User: The target is peptide deformylase from Candidatus Vidania fulgoroideae.

Target sequence: MLLFFYLSSMKIFFPDKLLFKKSKKVKNYKKINNILRIMKKEIKNYKEYVAISSVQIGYLKRIFIVKNILNKKYYTFINPKILWKSKIKKYSYEGCISIPNFYNKILRNREILLETYCEKKIYHKFFFKNFFSFCVQHEIDHLNGKLINMV

Starting minibinder: MNLEEVLKVLSEDEEIVKEAKEFGMDPPLFALSKLVRKLGKKSEEAKKAYDKIFDAVAKKKDEKGSDEITLEELIEIAKKVIEESQ

All structures and binding effects here are computed, not measured. What does E19A do to the binder's affinity?

Reply: It lowers predicted affinity. Glu19, in the binder's second helix, only grazes the target's Tyr75, and alanine makes no lasting contact. Elsewhere, the salt bridge to the target's Lys125 passes from binder Asp51 to Asp55. These small changes don't clearly explain the drop.

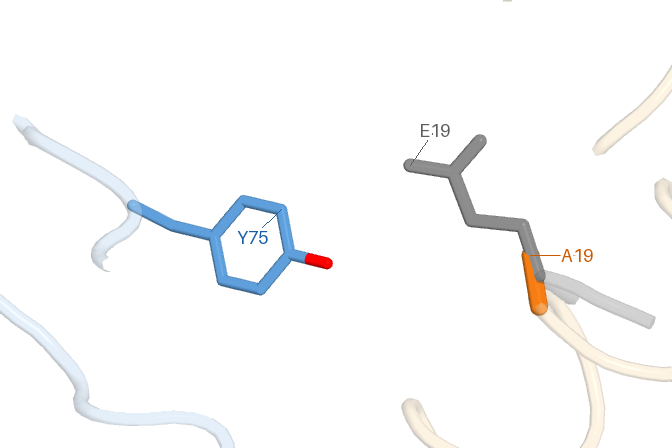
E19A beside the target's Tyr75, with the old side chain gray, the new one orange and target residues blue. Each close-up shows one of several predicted models, with close polar atoms joined by dashes; the discussion ignores those that don't recur across predictions.

User: Does K47A+F54M improve binding?

Reply: No, predicted binding is much worse. Both positions lie in the binder's fourth helix. Lys47 rests against the target's Tyr123, a contact alanine loses. Phe54 lies against the target's Leu113, Lys125 and Phe127, while methionine misses Leu113. Either loss of packing could be responsible.

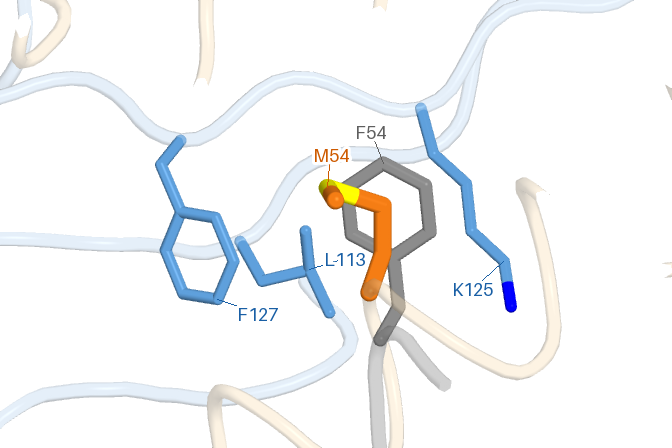
F54M with the target's Leu113, Lys125 and Phe127.

User: Compared with the parent, does F23L+F54Y bind better?

Reply: No, predicted binding declines sharply. Phe23, in the binder's second helix, nestles among the target's aromatic Tyr75, Phe128 and Phe132, but leucine reaches only Tyr75. Tyr54 keeps the phenylalanine's partners, though its hydroxyl may be costly to bury. The two effects can't be separated.

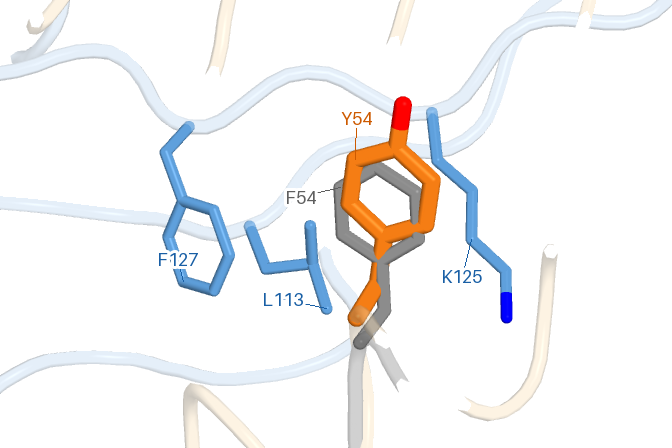
F54Y with the target's Leu113, Lys125 and Phe127.

User: If the binder carried R37T, would binding get stronger?

Reply: Yes, it is predicted to strengthen. Arg37, in the binder's third helix, leans on the target's Ile122 and His124. Threonine still touches His124 and adds hydrogen bonds to it and to the backbone of Tyr123, while binder Lys41 takes over Ile122. A short polar side chain seems well suited to this strand's edge. This variant becomes the parent.

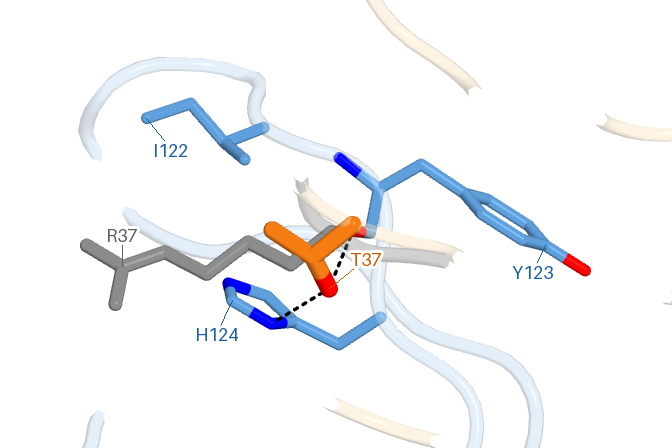
R37T with the target's Ile122, Tyr123 and His124.

User: Is F54Y+K61F bad news for binding?

Reply: Yes, predicted binding suffers badly. Tyr54 keeps its packing and even hydrogen-bonds to the backbone of the target's Lys125. Further along the fourth helix, Phe61 retains the lysine's contacts with the target's Trp84 and Phe127 but loses the salt bridge to Glu111. That may matter, although both variants containing Tyr54 fare poorly.

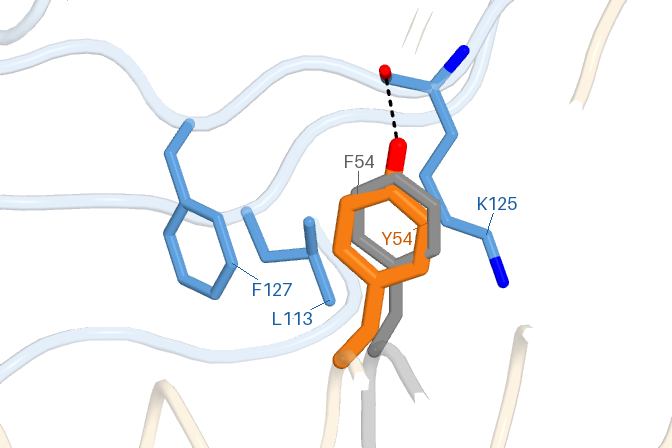
F54Y among the target's Leu113, Lys125 and Phe127.

User: What does E22L+L29H do to affinity?

Reply: It reduces predicted affinity. In the binder's second helix, Leu22 gives up the glutamate's hydrogen bond to the target's Asn71, though it touches Leu70 and Asn71 and its backbone bonds to Asn68. In the third helix, His29 meets the target's Phe127 as leucine does, but a polar ring may suit that greasy neighbor less well.

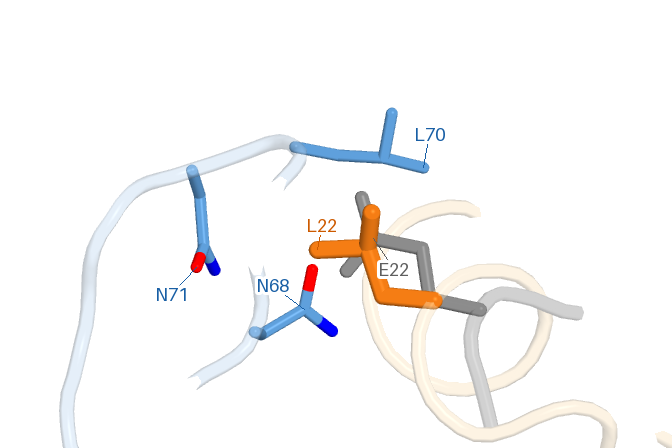
E22L with the target's Asn68, Leu70 and Asn71.

User: Does D62I improve binding?

Reply: No, it makes modelled binding far worse. Asp62, in the binder's fourth helix, both touches and hydrogen-bonds to the target's Trp84. Isoleucine cannot make that bond and hardly reaches the ring. This tryptophan apparently wants a polar partner here.

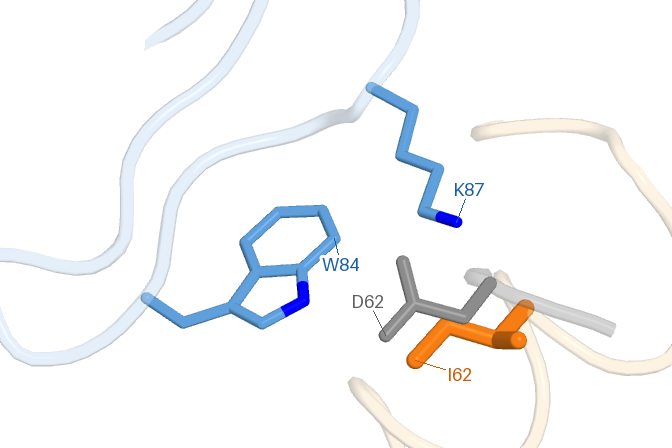
D62I with the target's Trp84 and Lys87.

User: Against the parent, is binding improved by F54I+A58S?

Reply: No, predicted binding falls steeply, and the variant has no reliable bound structure, so its contacts are unknown. In the parent, Phe54 and Ala58 together cover the target's Trp84, Leu113, Lys125 and Phe127. Removing a ring and adding a hydroxyl could disrupt this largely hydrophobic patch, but that is conjecture.

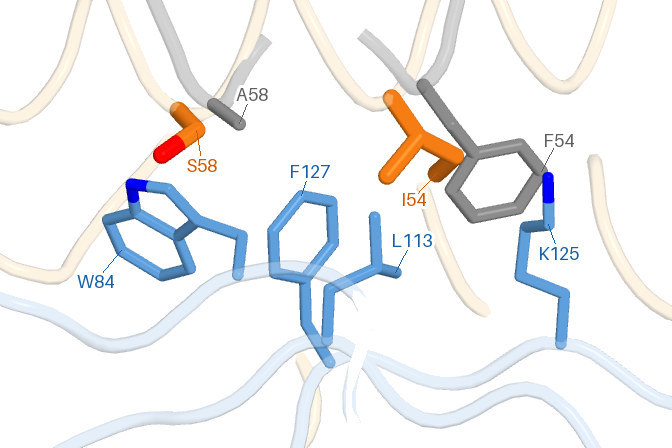
F54I+A58S laid onto the parent's pose, with the target's Trp84, Leu113, Lys125 and Phe127.

User: With K41N+D51L, would binding get stronger?

Reply: No, it is expected to weaken greatly, and the binder shifts position. Asn41 trades the lysine's contact with the target's Ile122 for a hydrogen bond to Glu115. Leu51, in the fourth helix, loses the aspartate's salt bridge to the target's Lys125. Binder Thr37 also loses both hydrogen bonds, so the damage may come from the overall displacement.

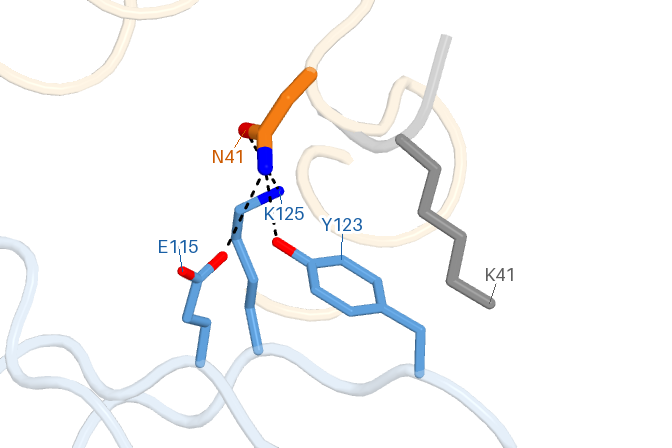
K41N with the target's Glu115, Tyr123 and Lys125, the old binder laid onto the new pose.

User: Does F23M+D51G hurt binding?

Reply: No, the prediction is about neutral. Met23 keeps the target's Tyr75 and Phe128 but misses Phe132. Gly51 replaces the salt bridge to the target's Lys125 with a backbone hydrogen bond. That bridge therefore looks dispensable, at least in this combination. The parent stays.

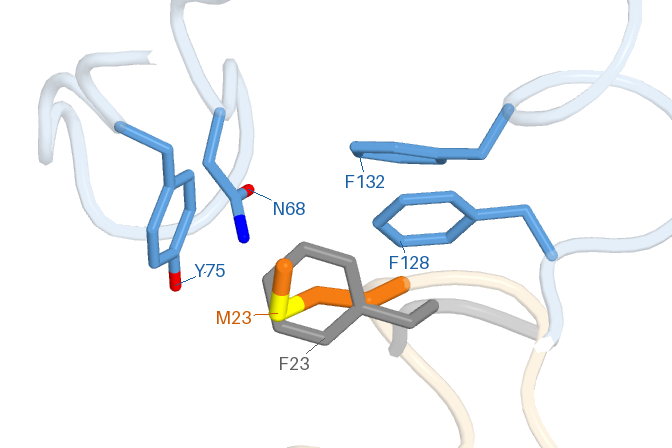
F23M with the target's Asn68, Tyr75, Phe128 and Phe132.

User: What does F23M+G40S do to affinity?

Reply: It raises predicted affinity. Here Met23 reaches all of the target's Tyr75, Phe128 and Phe132, and neighboring binder Gly24 gains a backbone-to-backbone hydrogen bond with the target's Lys129. In the third helix, Ser40 settles against the target's Tyr123, where glycine has no stable contact. Flexible packing and the added side chain may both help. This is the new parent, with R37T retained.

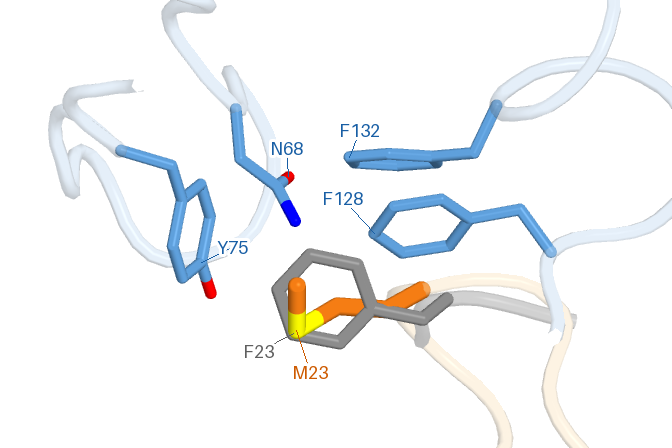
F23M among the target's Asn68, Tyr75, Phe128 and Phe132.

User: Does E4L+M25Q improve binding?

Reply: No, computed binding gets worse. Position 4, in the binder's first helix, makes no lasting target contact with either residue. Gln25, in the loop after the second helix, touches the target's Phe126 and Phe128 just as methionine does, while binder Met23 slips from Phe132 to Phe126. The contacts offer no clear cause.

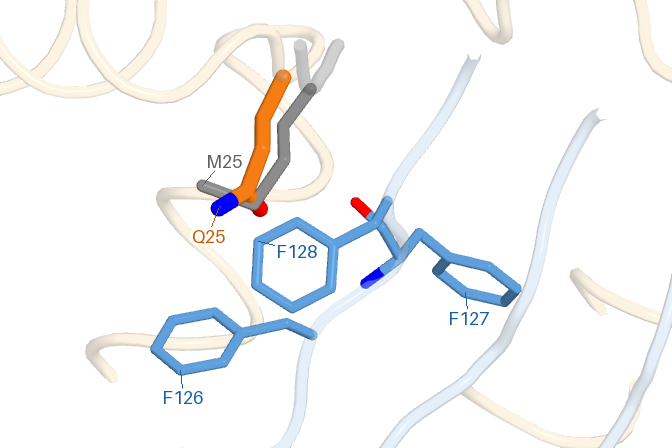
M25Q with the target's Phe126, Phe127 and Phe128.

User: Compared with the parent, does K41Q+G65P bind better?

Reply: No, predicted binding is on a par. Gln41 largely lets go of the target's Ile122. Pro65, in the loop after the fourth helix, rests on the target's Ile88, which glycine only brushes. That loop gains backbone hydrogen bonds to the target's Arg110 and Lys129, while binder Glu22 loses its bond to Asn71. Gains and losses may cancel.

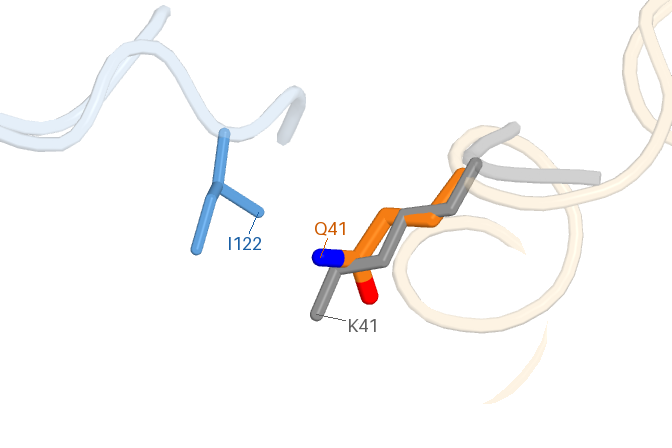
K41Q beside the target's Ile122.

User: If the binder carried M25Q+G65P, would binding strengthen?

Reply: No, it is expected to stay about the same. Gln25 keeps the target's Phe126 and Phe128 and adds Phe127, Pro65 again meets Ile88, and binder Met23 again swaps Phe132 for Phe126. Glutamine is thus tolerated in this pairing. Either proline offsets a cost, or E4L contributes to the earlier decline. The parent is unchanged.

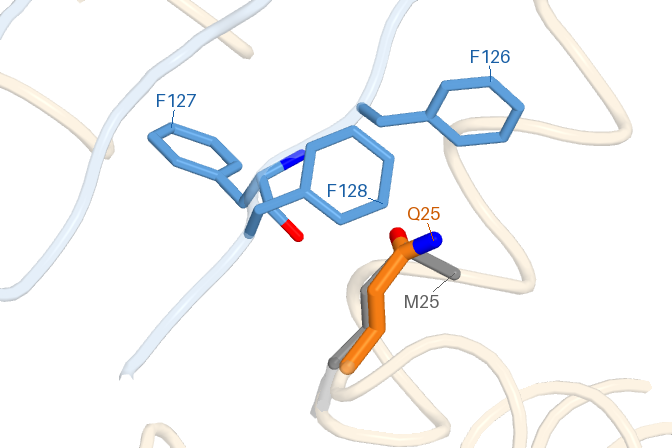
M25Q against the target's Phe126, Phe127 and Phe128.

User: Is S33W bad news for binding?

Reply: Yes, predicted binding suffers heavily. Ser33, in the binder's third helix, touches the target's Phe126 and hydrogen-bonds to the backbone of Lys125. Tryptophan keeps the contact but loses the bond. Binder residues 22, 23 and 25 also lose contacts, suggesting that its bulk disturbs the neighboring interface.

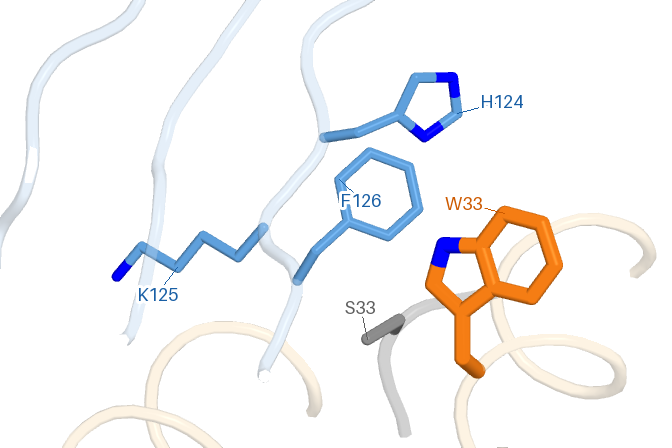
S33W with the target's His124, Lys125 and Phe126.

User: What does K47E+F54I do to affinity?

Reply: It lowers predicted affinity greatly. Glu47 scarcely reaches the target's Tyr123, and Ile54 keeps Leu113 and Phe127 but loses Lys125. Binder Ser33 also loses its hydrogen bond, and Phe30 loses the target's Phe126. Isoleucine may cover this surface less well than a flat ring, though the charge reversal at 47 could share the blame.

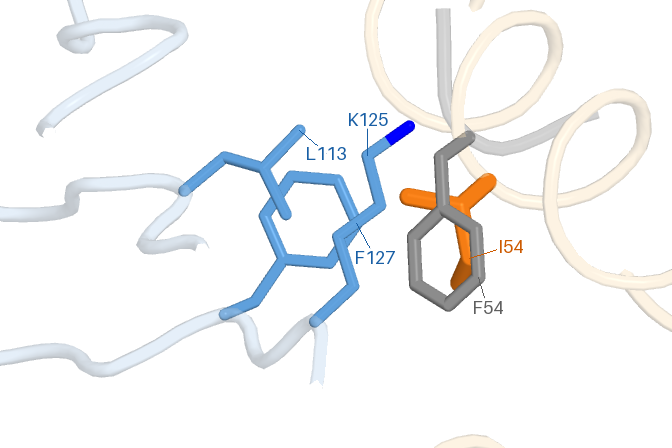
F54I with the target's Leu113, Lys125 and Phe127.

User: Does S33Q improve binding?

Reply: No, predicted binding is far worse. Glutamine still touches the target's Phe126, but hydrogen-bonds to His124 instead of the Lys125 backbone, and binder Ser40 loses Tyr123. As with tryptophan, a larger side chain forfeits serine's bond, so being polar seems insufficient without being short.

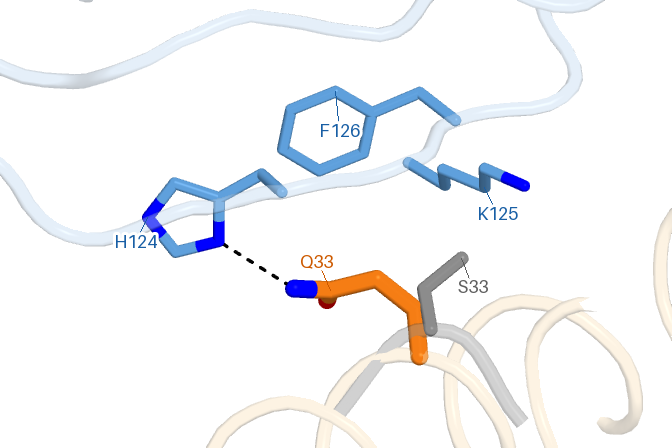
S33Q with the target's His124, Lys125 and Phe126.

User: Which design comes out best, and what does this target want from a binder?

Reply: The best is F23M+R37T+G40S, which has a confidently modelled interface and is predicted to bind better than the starting design.

Final sequence: MNLEEVLKVLSEDEEIVKEAKEMGMDPPLFALSKLVTKLSKKSEEAKKAYDKIFDAVAKKKDEKGSDEITLEELIEIAKKVIEESQ

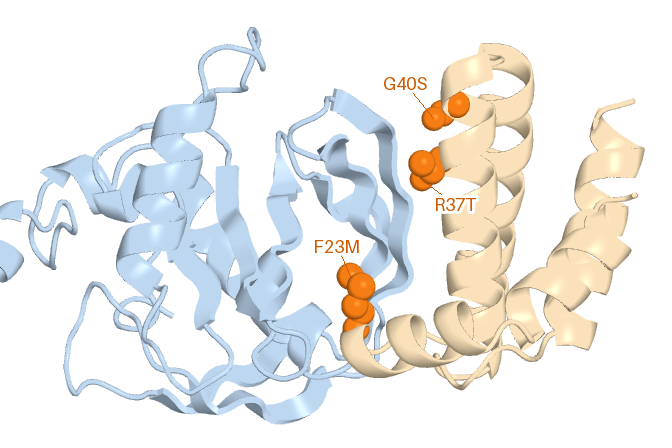
The final complex, with the target pale blue, the binder pale orange and side chains that differ from the start as orange spheres.

The predictions favor a binder that follows the target's strand from Ile122 to Lys129. Short hydroxyl side chains suit its edge: binder Ser33 and Thr37 hydrogen-bond to the backbone, and Ser40 rests on Tyr123. Single mutations support the choices at 33 and 37, whereas Ser40 improves the prediction only as tested alongside Met23.

Hydrophobic packing carries much of the rest. Binder Met23 fits among the target's Tyr75, Phe128 and Phe132, while Met25, Leu29 and Phe30 cover the strand's phenylalanines. Binder Phe54, Val57 and Ala58 gather around the target's Phe127. Every variant replacing Phe54 fares much worse, though each carries a second mutation.

Around this core, the predictions favor a hydrogen-bonding Asp62 for the target's Trp84 and, less certainly, binder Lys61 for Glu111, Lys47 for Tyr123 and Glu22 for Asn71. They argue against enlarging binder position 33, making 62 hydrophobic or giving up the phenylalanine at 54.